How does a binder grip a site that combines exposed backbone, a few hydrophobic side chains and a run of negative charge? The CsbD-like domain-containing protein from Pseudomonadota offers aromatic and aliphatic residues in its loops, beside a helical face bearing carboxylates and amides. Any polar group that a binder covers here gives up water and needs a partner in return.

Target sequence: MNWNQIEGNWKKFTGKVREKWGDITDDDLDRIAGKRDMLVGHIQEKYGIAQEEAENQVKDWEKSSKIEDWMKSNP

Starting nanobody (VHH): QVQLQESGGGLVQTGGSLRLSCKASGRTSSIYIVAWSRQAPGKQREFVASIILDYGSTYYSGSVKGRFTVSRDNAKETVYLQMNDLKPEDSAVYYCAAADGPVNVYKLEKYKYWGRGTQVTVSS

The two are predicted to dock like this:
Amino acid sequence: MNWNQIEGNWKKFTGKVREKWGDITDDDLDRIAGKRDMLVGHIQEKYGIAQEEAENQVKDWEKSSKIEDWMKSNP
Amino acid sequence: QVQLQESGGGLVQTGGSLRLSCKASGRTSSIYIVAWSRQAPGKQREFVASIILDYGSTYYSGSVKGRFTVSRDNAKETVYLQMNDLKPEDSAVYYCAAADGPVNVYKLEKYKYWGRGTQVTVSS
């Protein structure tokens, strides 16, 4: 799945991000602005986890059926 | 609707070892992370260790790092705490706790489900 689709549609994904990572705030989402590395960094900080772990969570989130189904429906 | 049950506590001499188990039942497929905590009489509950079940990533308090190991079985139904080189200050009731989504791995207040605890007593 292509992160460029998520970045280009960021406002449509912010609710799904907060559903997964409830400690990420609206202000955080504004700063992230759809950048994958920024999302990873905010997850690291809020959740106390290493970068590799945050990367794995984001990878699994973007491959989840919710996100994949949205991407297939909105090419 | 997750129930947690700790086992494996007991009396052990300084320098000894114990292995605690945390068995989950109910809607266990929803469990994302399990933590161990402990509470000695008159003291606040203290984070010990945690494990993210799907990834196997582990996190430890500074006081137990290098002596304790948290792990899980292949079915992810049981989480273990291997406690080595035990000291009298490790004496406490040990609790396991779980959350059904990502939480800060060190913050016990974020964990939703709690077991009843198992007593560990380390004698001189």

Residues are numbered sequentially along each chain, without an antibody numbering scheme. Each trial compares a substitution in the binder with the parent sequence, meaning the best design so far. All structures and outcomes are computed predictions, and none is confirmed by experiment.

## Trial 1: Y59F

With Y59F, predicted binding comes out weaker than for the parent sequence. Y59 in CDR2 rests against target I49. Phenylalanine keeps the ring and lacks only the hydroxyl, yet the variant has no reliable pose, which suggests that the hydroxyl matters. Y59 stays.

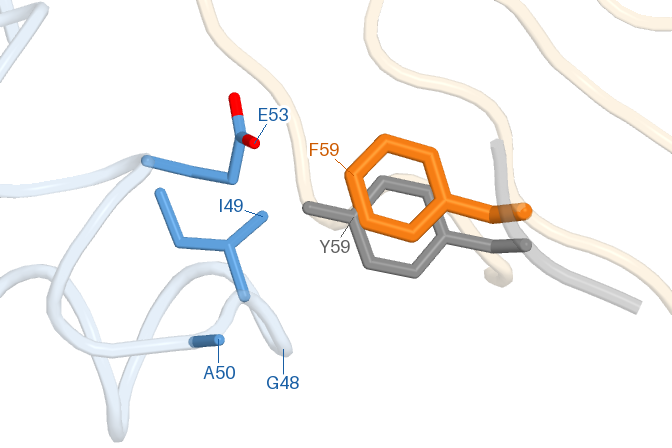
Y59F near target G48, I49, A50 and E53, with the old side chain in gray, the new one in orange and target residues in blue. Dashes in these pictures mark polar contacts in a single prediction; the text goes by what most predictions agree on, which may be fewer bonds.

## Trial 2: S57P

Checked in silico, S57P looks like a downgrade. S57 in CDR2 hydrogen bonds to target E53. Proline cannot donate that bond and also restricts the backbone. Either could be responsible, but the variant's placement is too uncertain to say, and serine is kept.

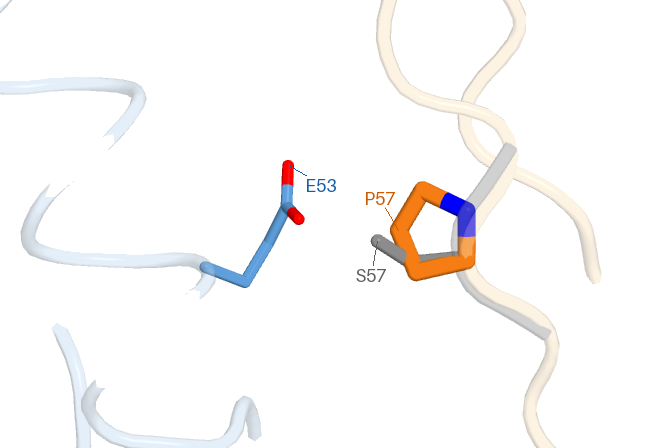
S57P beside target E53.

## Trial 3: N104L

In the prediction, the N104L variant seems to bind less strongly than the parent sequence. N104 in CDR3 hydrogen bonds to the backbone of target K46 and lies against target Y47. Leucine is similar in size but has no amide to satisfy that backbone, a plausible reason why no dependable complex emerges. N104 remains.

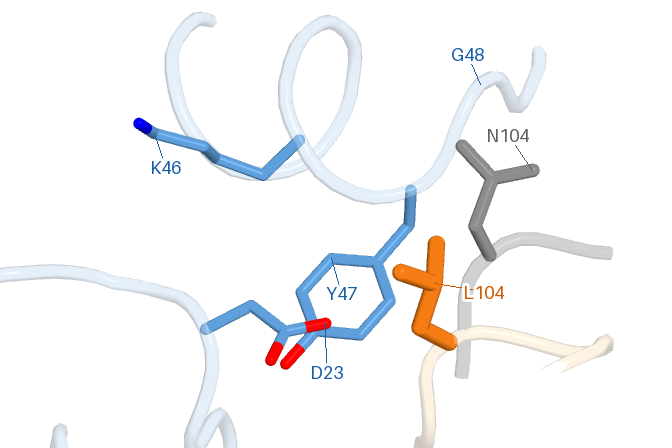
N104L with target D23, K46, Y47 and G48.

## Trial 4: P102E

With P102E, computed binding is weaker, so proline is retained. P102 in CDR3 nestles against target K20, W21 and Y47. The variant's contacts cannot be read with confidence, but a flexible, charged glutamate is probably a poor replacement for a compact nonpolar ring beside two aromatics.

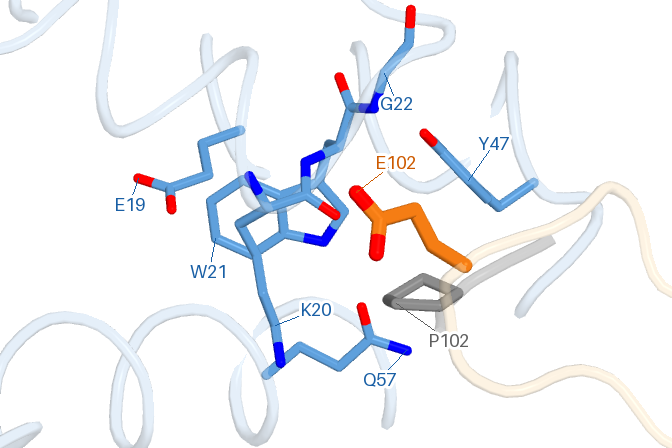
P102E, laid onto the earlier design's pose, with target residues including K20, W21 and Y47.

## Trial 5: I52V

In silico, I52V looks like a wash. I52 in CDR2 leans on target E53, whereas valine, one carbon smaller, only grazes it. That extra packing appears to contribute little, and the parent sequence is unchanged.

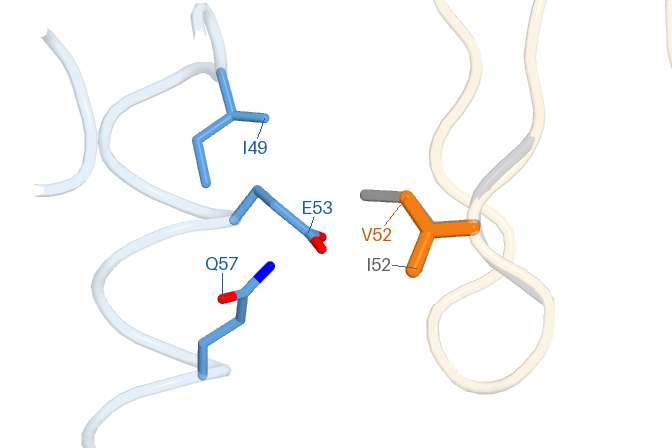
I52V near target I49, E53 and Q57.

## Trial 6: Y106L

The modelled Y106L variant seems to bind less strongly than the parent sequence and is set aside. Y106 in CDR3 covers target G48, where the absence of a side chain leaves the backbone accessible. A branched leucine may fit that surface less well than a flat ring, although there is no trustworthy pose to show it.

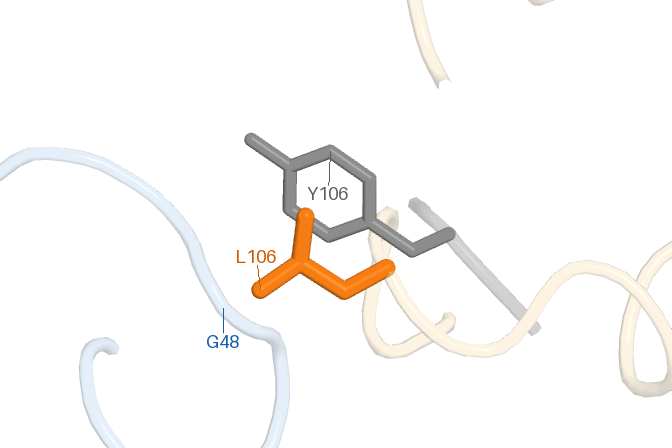
Y106L beside target G48.

## Trial 7: V105W

With V105W, predicted binding comes out weaker. V105 in CDR3 forms a backbone-to-backbone hydrogen bond with target Y47 while touching target I49. The variant cannot be placed reliably, perhaps because a bulky indole prevents the close approach that the two backbones need. Valine stays.

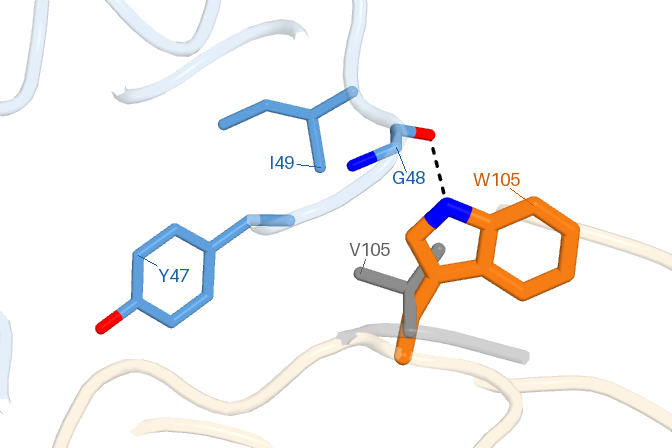
V105W with target Y47, G48 and I49.

## Trial 8: Y55L

Checked computationally, Y55L looks like a step down and is dropped. Y55 in CDR2 lies across target E53, N56, Q57 and D60, and hydrogen bonds to D60. Leucine yields no convincing pose. It has neither a flat ring nor a donor, so it probably has little to offer this polar helix.

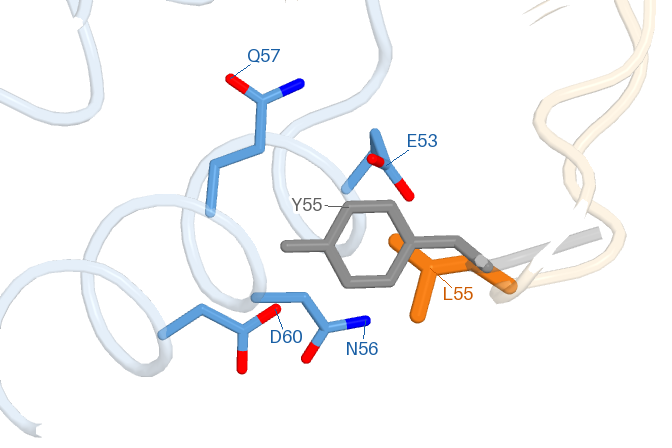
Y55L with target E53, N56, Q57 and D60.

## Trial 9: Y55Q

The Y55Q variant also seems, as modelled, to bind less strongly than the parent sequence. Glutamine could in principle replace tyrosine's hydrogen bond to target D60, but the complex is poorly defined. Polarity alone appears insufficient, and a rigid ring may be needed to pack against the helix and aim the donor. Glutamine is not adopted.

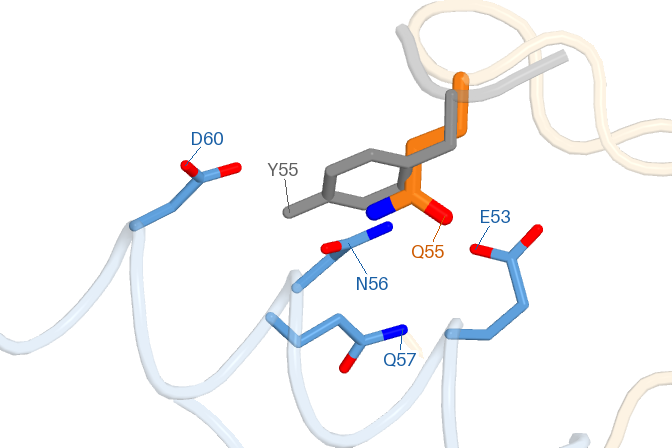
Y55Q with target E53, N56, Q57 and D60.

## Trial 10: Y106W

With Y106W, predicted binding comes out stronger, and this variant becomes the parent sequence. Tryptophan keeps tyrosine's packing against target G48 and adds a hydrogen bond to its backbone. An indole NH is well suited to an exposed carbonyl, which may explain the gain. Elsewhere, the salt bridge between binder K110 and target D23 is lost.

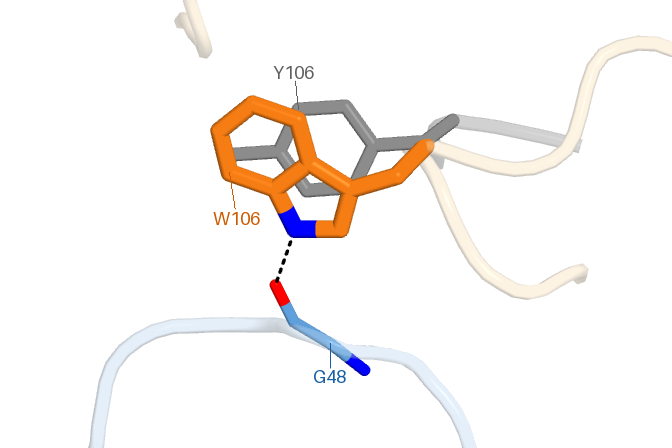
Y106W beside target G48.

## Trial 11: Y55H

Checked in silico, Y55H looks like a large upgrade and is carried forward with Y106W. Like tyrosine, histidine sits against target E53, N56 and Q57 and hydrogen bonds to D60, but it also bonds to E53. Its two ring nitrogens apparently let it bridge the carboxylates while keeping the ring shape that leucine and glutamine lack.

Other contacts shift too. Binder Y32 now packs against target Q57, and binder K110 regains its salt bridge with target D23. Binder D54, however, comes close to target D60, putting two negative charges side by side.

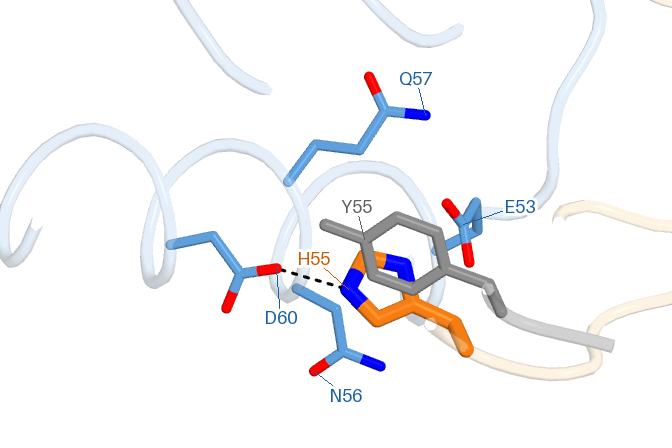
Y55H with target E53, N56, Q57 and D60.

## Trial 12: V103Y

The V103Y variant is predicted to bind far less strongly than the parent sequence, so valine is kept. V103 in CDR3 only brushes target Y47, a contact too slight to explain so large a loss. The variant has no well-defined pose; one possibility is that the larger ring disturbs the loop carrying binder P102, N104 and V105.

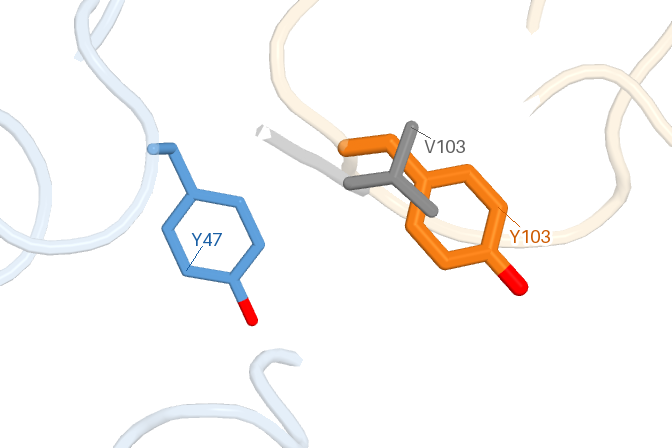
V103Y beside target Y47.

## Trial 13: D54K

With D54K, computed binding comes out stronger, and the substitution joins the parent sequence. D54 in CDR2 holds a negative charge near target D60, whereas lysine packs against D60 and forms a salt bridge with it. The gain probably comes from turning a repulsion into an attraction.

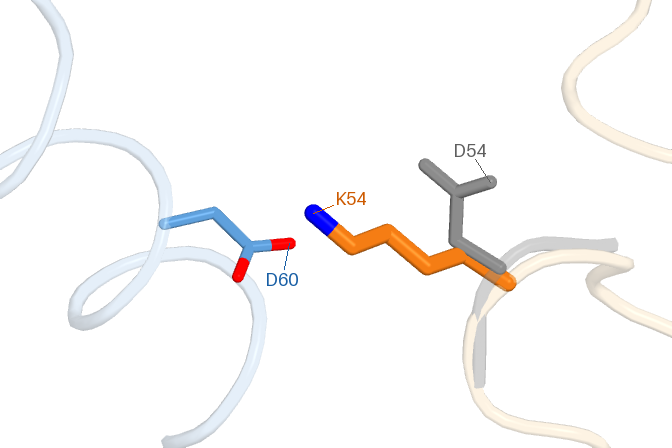
D54K beside target D60.

## Trial 14: Y32F

In silico, Y32F looks neutral. Both tyrosine and phenylalanine at this CDR1 position rest on target Q57, so the ring appears sufficient for the contact in this background. With no clear gain, Y32 stays.

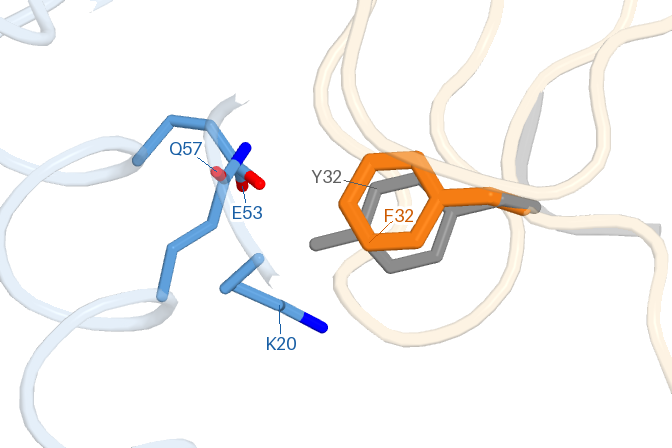
Y32F near target K20, E53 and Q57.

## Trial 15: W106S

The modelled W106S variant seems to bind about as strongly as the parent sequence. Serine gives up both the packing and the hydrogen bond at target G48 and finds no lasting contact of its own. Binder V105 also loses its packing against target I49. These losses do not explain an even outcome. Perhaps H55 and K54 now make the interface less dependent on position 106. W106 is retained.

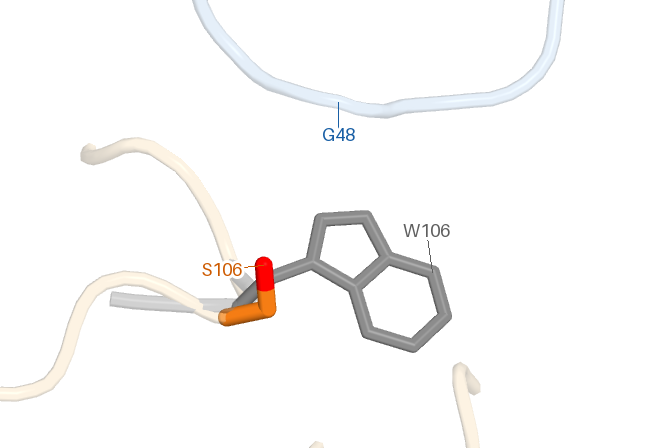
W106S beside target G48.

## Trial 16: I33V

With I33V, predicted binding is about equal to that of the parent sequence. Neither residue at this CDR1 position touches the target consistently, so trimming one carbon plausibly leaves the interface alone. I33 remains.

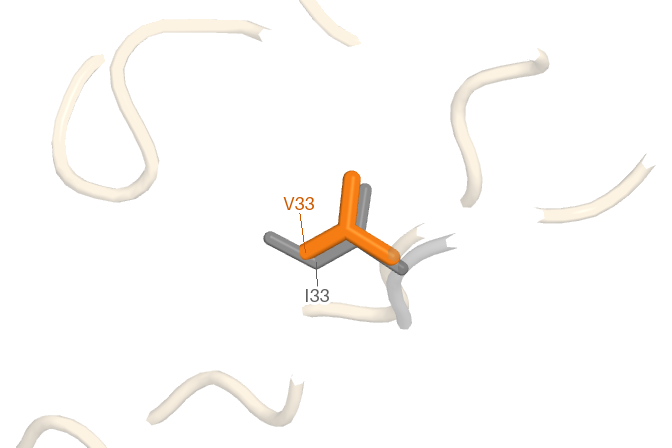
I33V, with no target residue close enough to be drawn.

## Trial 17: W106R

Checked computationally, W106R looks like a wash. Arginine preserves the hydrogen bond to the backbone of target G48 but loses tryptophan's packing. Since serine does about as well with neither contact, the position seems tolerant in this background. The parent sequence keeps W106.

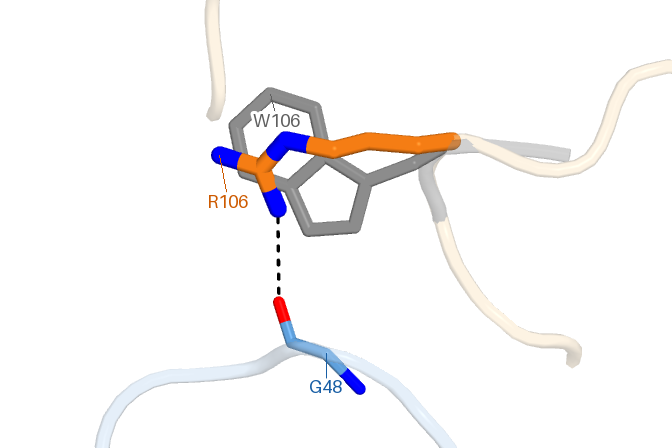
W106R beside target G48.

## Trial 18: S57N

In the prediction, the S57N variant seems to bind less strongly than the parent sequence. S57 both touches target E53 and hydrogen bonds to it, while asparagine keeps only the packing. A hydrogen bond that binder Y59 makes to the backbone of target A50 in the parent sequence also disappears, although binder P102 gains contact with target Q57. The longer amide probably cannot match the geometry of the small hydroxyl, and serine stays.

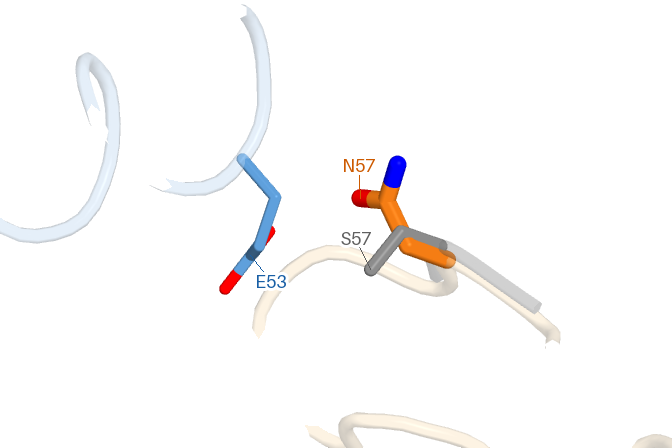
S57N beside target E53.

## What the target wants from a binder

The best design is Y106W+Y55H+D54K, which is predicted to bind far more strongly than the starting nanobody and has a confidently modelled interface.

Final sequence: QVQLQESGGGLVQTGGSLRLSCKASGRTSSIYIVAWSRQAPGKQREFVASIILKHGSTYYSGSVKGRFTVSRDNAKETVYLQMNDLKPEDSAVYYCAAADGPVNVWKLEKYKYWGRGTQVTVSS

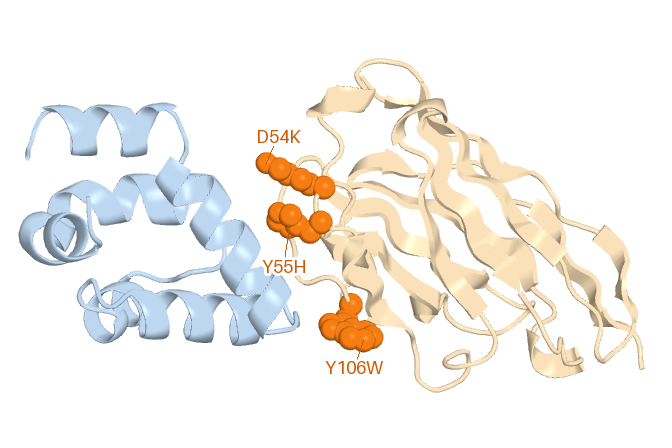
The whole final complex, with the target in pale blue, the binder in pale orange and the side chains that differ from the start as orange spheres.

Against the acidic helix, the predictions favor well-placed donors and a positive charge in CDR2. Histidine at binder position 55 reaches both target E53 and D60, lysine at 54 pairs with D60, and a small serine at 57 bonds to E53. Tyrosine is preferred at binder position 59, where it meets target I49 and the backbone of A50.

Against the target's loops, they favor a compact CDR3 that satisfies exposed backbone. Binder P102 fits against target W21 and Y47, while binder N104 and V105 bond to the backbone of target K46 and Y47, respectively. Tryptophan at binder position 106 helps when introduced, though serine and arginine do about as well once H55 and K54 are present. Conservative substitutions at binder positions 32, 33 and 52 make little difference.

The predictions argue against acidic residues at binder positions 54 and 102, bulky aromatics at 103 and 105, leucine at 106, leucine or glutamine at 55, and substitutions that sacrifice the hydrogen bonds at 57, 59 or 104.